Mutating a minibinder against 5'-deoxynucleotidase

The surface that our binder covered on 5'-deoxynucleotidase was a patch of helices and loops, mixing charged side chains, small hydrophobic ones and exposed backbone. The binder, 64 residues long, lay across it with two helices and an N-terminal loop.

The target sequence was: MDEGILEWLHLKNVARAGWVRAGVESPESVAAHSWGMSLLALHLCPQHLDLAKVLSLCLVHDLPEVRVGDLTPHDDCSTKAQDERKAMEELAPQWLSLFDEYEASSTPEAEFVKQLDKLDMGLQAKVYQQEQGIDLDEFISSAKKRISESKLSSFLE

The starting binder was: QFPSFLSERPRKYDLKTALFQRALRRAREAGISSKEWEFIYDEMNAIFRKMSEEELRRLLRAFQ

The two are predicted to dock like this:
Amino acid sequence: MDEGILEWLHLKNVARAGWVRAGVESPESVAAHSWGMSLLALHLCPQHLDLAKVLSLCLVHDLPEVRVGDLTPHDDCSTKAQDERKAMEELAPQWLSLFDEYEASSTPEAEFVKQLDKLDMGLQAKVYQQEQGIDLDEFISSAKKRISESKLSSFLE
Amino acid sequence: QFPSFLSERPRKYDLKTALFQRALRRAREAGISSKEWEFIYDEMNAIFRKMSEEELRRLLRAFQ
Repeated sequence: MDEGILEWLHLKNVARAGWVRAGVESPESVAAHSWGMSLLALHLCPQHLDLAKVLSLCLVHDLPEVRVGDLTPHDDCSTKAQDERKAMEELAPQWLSLFDEYEASSTPEAEFVKQLDKLDMGLQAKVYQQEQGIDLDEFISSAKKRISESKLSSFLE
Repeated sequence: QFPSFLSERPRKYDLKTALFQRALRRAREAGISSKEWEFIYDEMNAIFRKMSEEELRRLLRAFQ
């Protein structure tokens, strides 16, 4: 049995901590968020970017959270980058370069995926706000502010 | 038998999430606002940070 693969798949059960703190009931998993980003990428990726790279970044960027959990800005994040990179190296060394590319925003593909991360969050916040009656304008506004591509941020209007 | 990573995975964040979700349901039933919940969450998180995995498991079993 490849226990490494089973550990990767546990990401399906890691809750998005920001939603838990915001009072969202039955919040999406980190894996669901990554899937949402991947779907948005299929729909929105510019033709000049490498779609396979973009999709790969979406899928793997949060994989270390299967070990360290998802952290909010209100948690102690003093060792987060170090802990996540160490976890990624142990979990999936073959994808460590993709993880590093995403973290550094070192390519146009990584920059685009960083914006998809915020777009997925903002869209999910709109869904929760409508379905559960929770005021999540802070999340929506944050996403709008951090998306530089107006074509993407227009989905949050 | 479950795979060994499932029995030995980092359990603290899973246990905390389960406890938070149960507490949230009670808070929503009591009419606690989302902003009030954020303060409750932060206070609970500070307490849970000091607890061991075994203490959190015990609390989860007791907290329905």

All structures and outcomes here are model predictions, and experiments might show something different. A script chose the mutations, and each variant was built on, and compared with, the current lead, the best design up to that point.

We began with R25E, in the binder's first helix, where Arg25 only grazed the target's Glu25. The predicted effect was that binding got neither stronger nor weaker, and the lead stayed. The new glutamate made no steady contact, and the binder's Gln21 and Leu24 lost some of theirs. Position 25 was probably too peripheral for a charge reversal to matter.

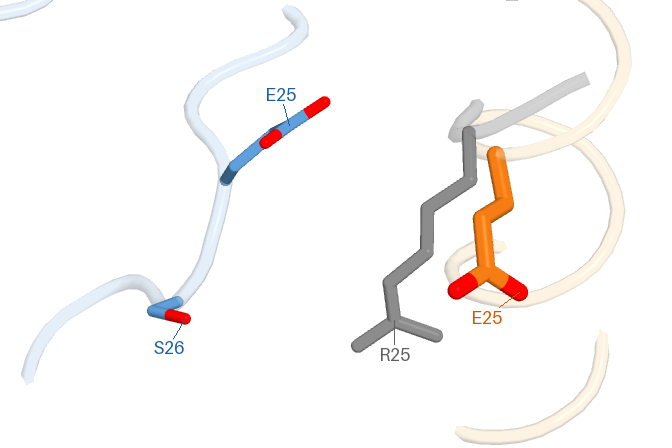
R25E is shown near the target's Glu25 and Ser26, with the old side chain gray, the new one orange and target residues blue. In every panel, a dashed line is a polar contact in that particular model; a bond that most other predictions lack is treated as absent in the text.

E38L was in the second helix. Glu38 lay against the target's Arg21 and formed a salt bridge with it, but also sat near the like charge of the target's Glu138. With this mutation, predicted binding stayed put, so we kept the lead. Leucine still leaned on Arg21, and losing an attraction may have been offset by losing a repulsion.

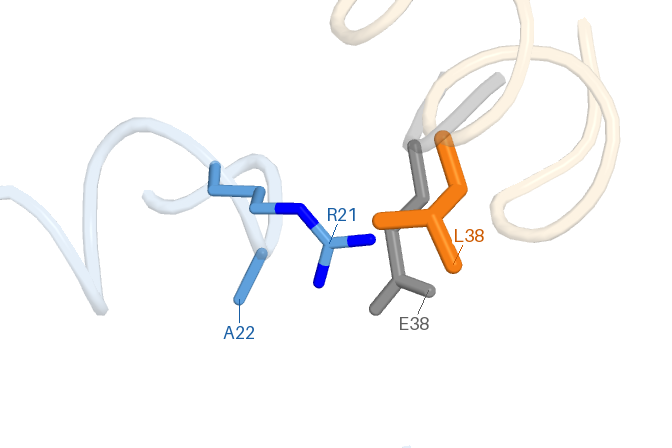
E38L is shown with the target's Arg21 and Ala22.

Y13E/F20W changed two aromatics in the first helix. Tyr13 rested on the target's Val14 and its Val66 to Gly69 stretch, with a hydrogen bond to the Val66 backbone, while Phe20 touched the target's Val20. The variant was predicted to be looser than the current lead and was dropped. Tryptophan kept the Val20 contact, but glutamate reached only Val68 and Gly69. I suspect the lost ring, though the pair could not be separated.

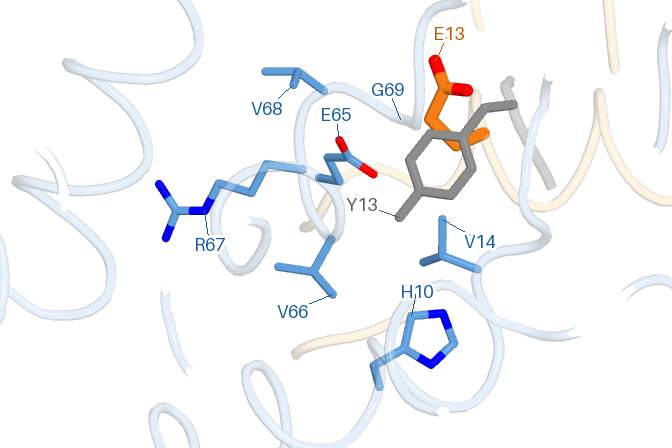
Y13E is shown with the target's Val14 and Val66 to Gly69.

In L24I/E38F, the first-helix Leu24 had lain on the target's Gly23 and Glu25, and Glu38 had paired with the target's Arg21. The expected effect was no real change in binding, and neither mutation was kept. Isoleucine covered the same residues as leucine, while phenylalanine touched Arg21 and Ala22. Again the salt bridge looked dispensable.

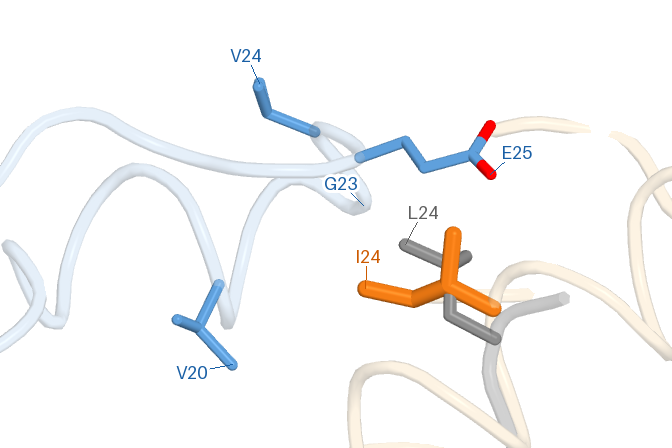
L24I is shown with the target's Gly23, Val24 and Glu25.

Y13F/W37R removed the hydroxyl from Tyr13, hydrogen-bonded to the target's Val66, and replaced Trp37 in the second helix. That tryptophan covered the target's Gly23 and hydrogen-bonded to the backbone of Val20 and Arg21. With both mutations, predicted binding went down sharply, and the lead stood. Phe13 kept the packing without the hydrogen bond, and Arg37 found no steady partner. Either loss could have contributed.

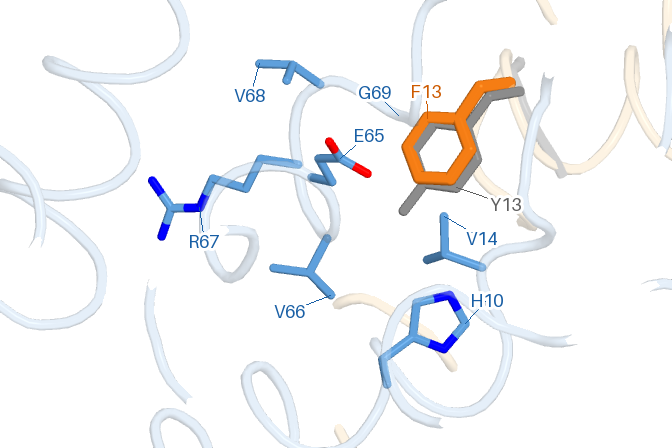
Y13F is shown with the target's Val14 and Val66 to Gly69.

W37F came next, alone, replacing that same indole over the target's Gly23 and its bonds to the nearby backbone. This binder was modelled as tighter than the current lead, and took its place. Phenylalanine stayed on Gly23 without the hydrogen bonds, while the binder's Arg11, Leu24 and Ser34 picked up the target's His10, Val24 and Ile134, respectively. Glycine leaves a flat surface that suits a ring, and the smaller ring perhaps let the helices settle better.

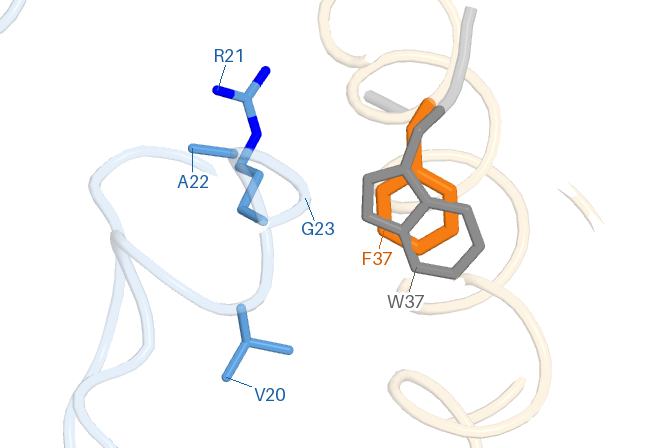
W37F is shown with the target's Val20, Arg21 and Gly23.

On the W37F background we tried Y41Q. Tyr41, one turn further along the second helix, lay against the target's Val20 and Arg21. The predicted effect was much weaker binding, and the variant was discarded. It could not be placed on the target with confidence, so there were no new contacts to read. Presumably glutamine could not replace a broad ring against the valine and the arginine's long side chain.

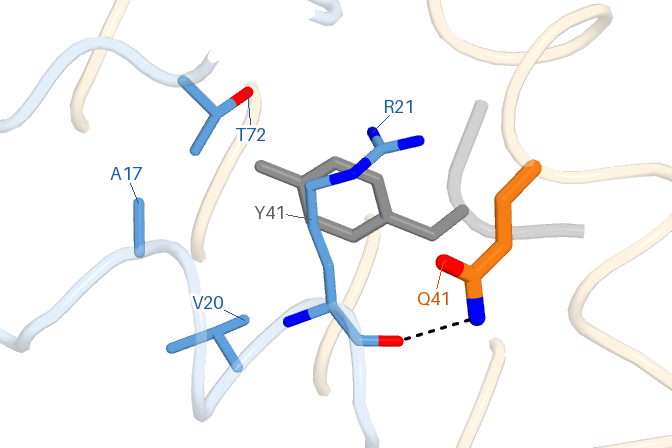
Y41Q is shown with the target's Ala17, Val20 and Arg21.

R25A/F37Q altered Arg25, at the fringe of the target's Glu25, and Phe37, on the target's Gly23. With this pair, computed binding fell a long way, and we kept the lead. Alanine made no steady contact, glutamine only brushed Arg21 and Gly23, and the binder's Gln21 lost its hold on the target's loop. Since position 25 had already tolerated glutamate, the missing ring was the likelier cause.

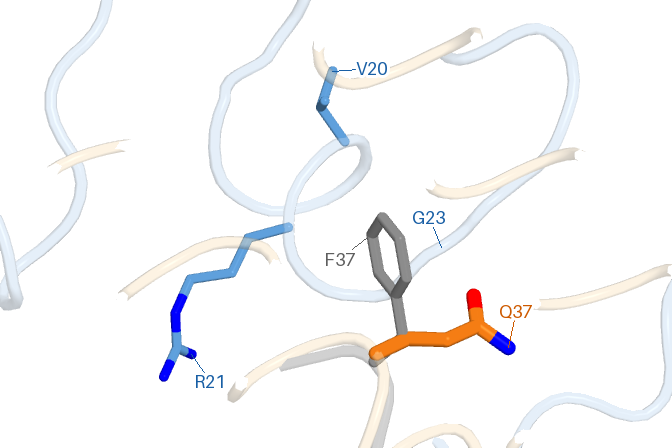
F37Q is shown with the target's Val20, Arg21 and Gly23.

Y13F/R25Y changed Tyr13, still bonded to the target's Val66 backbone, and Arg25, which hardly reached the target's Glu25. The variant was expected to be looser than the current lead and was set aside. Phe13 stayed on Val14 and the stretch around Val68 but made no hydrogen bond, and Tyr25 had no lasting contact. That hinted at a role for the hydroxyl at position 13, without isolating it.

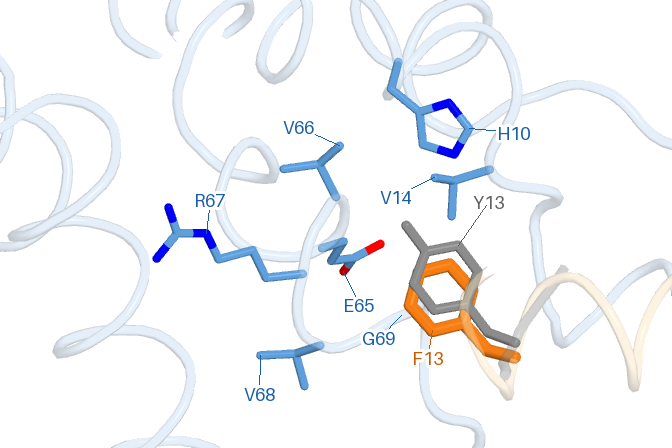
Y13F is shown with the target's Val14, Val66, Arg67, Val68 and Gly69.

E38A cut back the glutamate that paired with the target's Arg21. The predicted effect was that binding got neither stronger nor weaker, leaving the lead unchanged. Alanine still touched Arg21, although the salt bridge went, as did the one between the binder's Lys35 and the target's Glu138. Neither seemed essential.

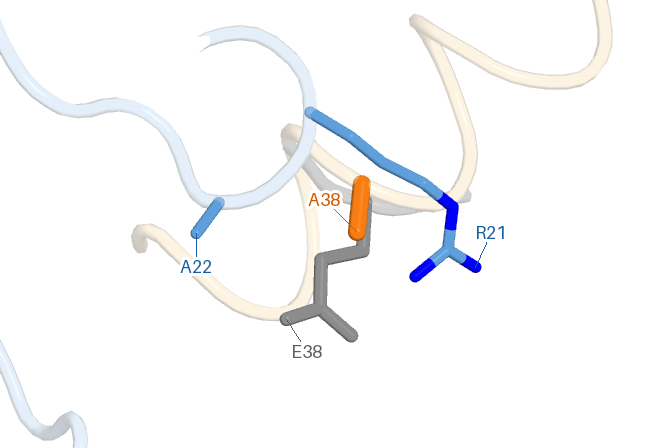
E38A is shown with the target's Arg21 and Ala22.

L6F/Q21N involved the binder's loop residue Leu6, which skimmed the target's Glu3 and Leu6, and its first-helix Gln21, which touched the target's Pro27 and hydrogen-bonded to the backbone of Val24 and Ser26. With these mutations, modelled binding went down steeply, and both were dropped. Neither new residue held a contact, and the binder's Tyr13 shifted from Val66 toward Ala15 and Asp70. Asparagine may have been too short to reach, though Phe6 could have shared the blame.

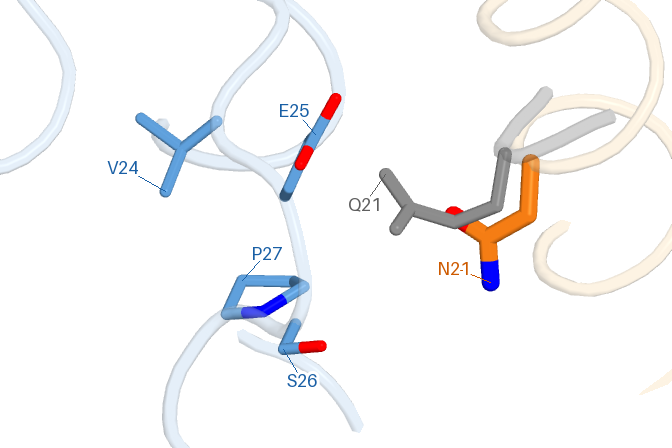
Q21N is shown with the target's Val24, Glu25, Ser26 and Pro27.

Y13V tested position 13 alone, where tyrosine spanned the target's Val14, Val66, Val68 and Gly69. This binder was predicted to be looser than the current lead, which we retained. Valine reached only Val14 and Gly69, and the binder's Gln21 lost its backbone hydrogen bonds. A small hydrophobe apparently offered neither the coverage nor the polar tip of tyrosine.

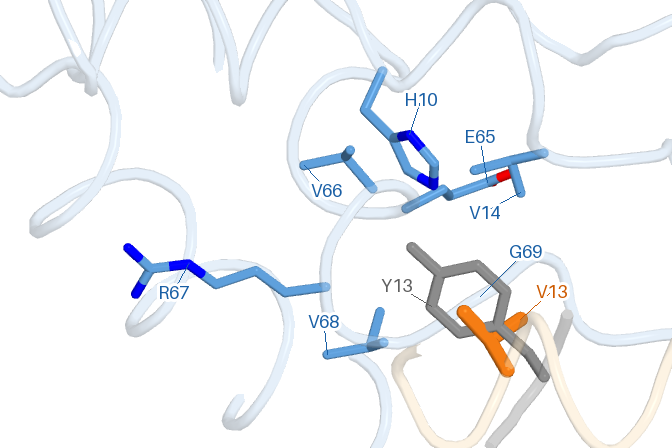
Y13V is shown with the target's Val14, Val66, Val68 and Gly69.

D14Q/L24N put two amides into the first helix. Asp14 had hydrogen-bonded to the target's His10, and Leu24 had covered the target's Gly23 to Glu25. The computed effect was much stronger binding, and this became the current lead. Gln14 lay against His10 and bonded to the Asn13 backbone, while Asn24 touched Gly23 and bonded to its backbone. The binder's Leu6 also gained His10, its Arg9 gained Val68, and its Tyr13 now bonded to Ala15 and Asp70 instead of Val66. Amides suit exposed backbone because they both donate and accept hydrogen bonds, which may explain the gain, but neither mutation was tested alone.

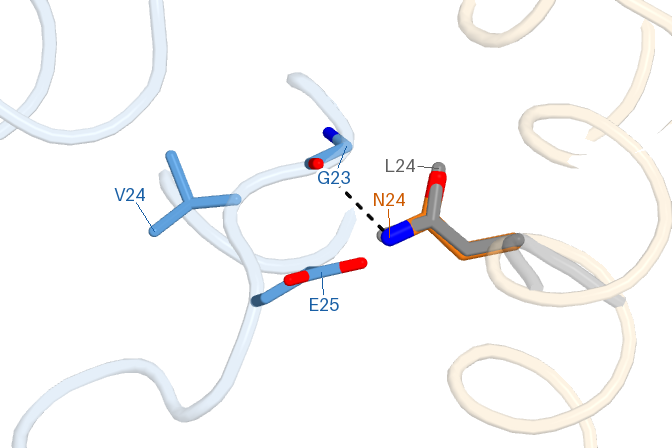
L24N is shown with the target's Gly23, Val24 and Glu25.

With D14Q, L24N and W37F carried forward, we tried Y13M/E38D. Tyr13 now rested on the target's Val14, Gly69 and Asp70, with those backbone bonds, and Glu38 still paired with the target's Arg21. With both mutations, predicted binding dropped heavily, and the lead remained. Methionine touched only Gly69, while aspartate kept the salt bridge but lost the packing. Given the earlier tolerance at position 38, losing the tyrosine probably mattered more.

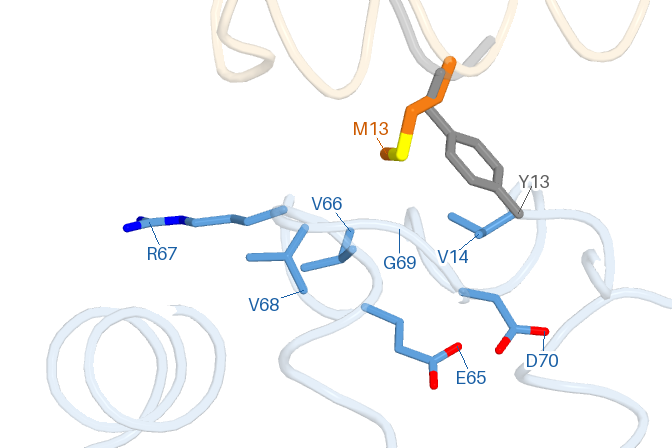
Y13M is shown with the target's Val14, Gly69 and Asp70.

P10F/N24E replaced the first-helix Pro10, which touched the target's Arg67, and Asn24, which bonded to the target's Gly23 backbone. The variant was modelled as far looser than the current lead and was not kept. Phenylalanine lay on His10, Val14 and Val66, while the binder's Gln14 lost its packing on His10. Glu24 still touched Gly23 but made no hydrogen bond. Crowding by the ring, or a new negative charge near the target's Glu25, could have been responsible.

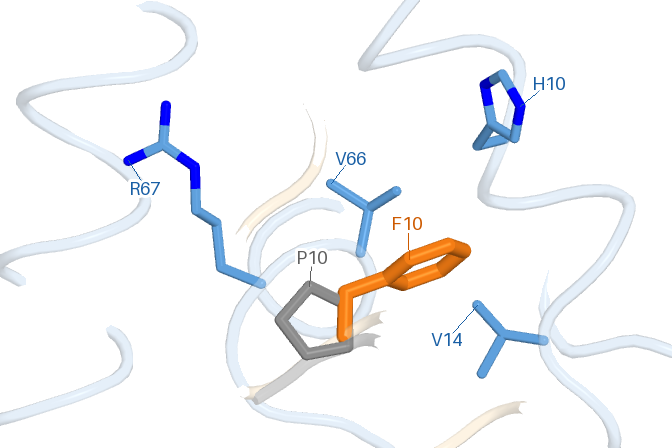
P10F is shown with the target's His10, Val14, Val66 and Arg67.

Y41W enlarged the ring that lay on the target's Val20 and Arg21. The expected effect was that binding got much weaker, so tyrosine stayed. As with glutamine, no reliable bound arrangement emerged. The site seemed to need tyrosine's particular shape or hydroxyl, since being aromatic was not enough.

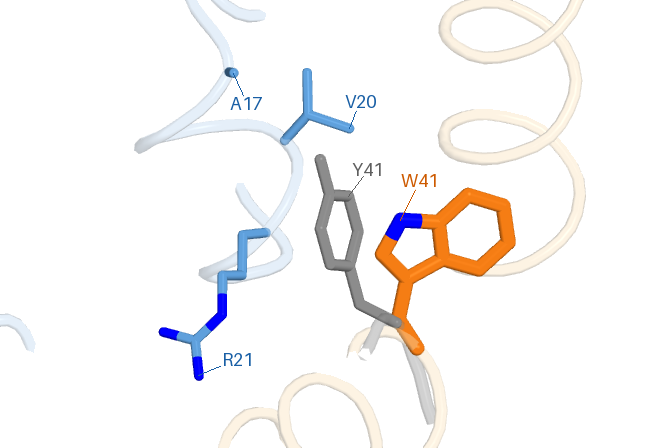
Y41W, laid onto the earlier design's pose, is shown with the target's Ala17, Val20 and Arg21.

E38A returned on the newer background, where Glu38 sat between its partner Arg21 and the like-charged Glu138 of the target. With this mutation, computed binding held level, and so the lead was kept. Alanine touched Arg21, and the binder's Ser34 gained a hydrogen bond to the target's Ala22 backbone. The glutamate again appeared to add little overall.

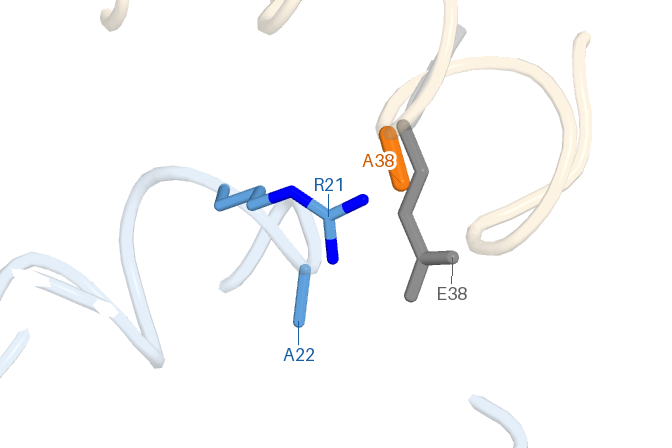
E38A is shown on this background with the target's Arg21 and Ala22.

P10G/S34N changed Pro10, against the target's Arg67, and the second-helix Ser34, which only brushed the target's Ala22, Ile134 and Asp135. This binder was predicted to be on par with the current lead and did not replace it. Gly10 made a backbone-to-backbone hydrogen bond with Arg67, the binder's Ser7 also bonded to that backbone, and Asn34 rested on Ile134. The contacts did not explain why nothing was gained, though glycine's flexibility may have carried a cost.

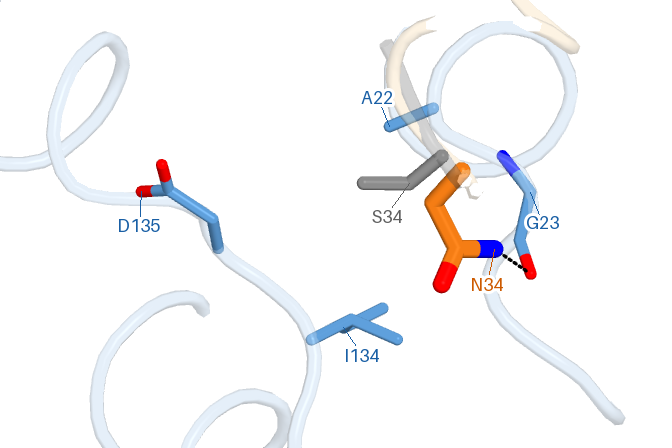
S34N is shown with the target's Ala22, Ile134 and Asp135.

The best design overall was therefore D14Q/L24N/W37F, with a confidently modelled interface and predicted binding far stronger than at the start.

Its sequence was: QFPSFLSERPRKYQLKTALFQRANRRAREAGISSKEFEFIYDEMNAIFRKMSEEELRRLLRAFQ

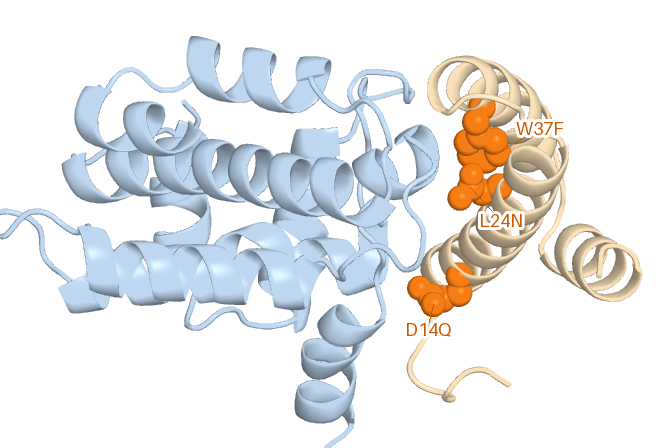
The whole final complex is shown with the target pale blue, the binder pale orange and the side chains that differ from the start as orange spheres.

So what did this target want from a binder? The predictions favored aromatic rings of particular sizes: Tyr41 against the target's Val20 and Arg21, Phe37 over its Gly23, and Tyr13 across its Val14 and Gly69, hydrogen-bonding to nearby backbone. They also favored neutral amides at binder positions 14 and 24, taken as a pair, reaching the backbone of the target's Asn13 and Gly23. Around these, the binder's Arg9, Arg28 and Asp42 formed salt bridges with the target's Asp83, Glu25 and Arg21, respectively, though none was mutated to test its worth.

Binder position 38 accepted alanine, leucine or phenylalanine, and position 25 accepted a charge reversal, with little predicted change. The predictions argued against replacing either tyrosine and, less firmly because the mutations came in pairs, against arginine or glutamine at 37, asparagine at 21, and a bulky ring at 10 with an acid at 24. Above all, they favored well-fitted rings and hydrogen bonds to the target's exposed backbone.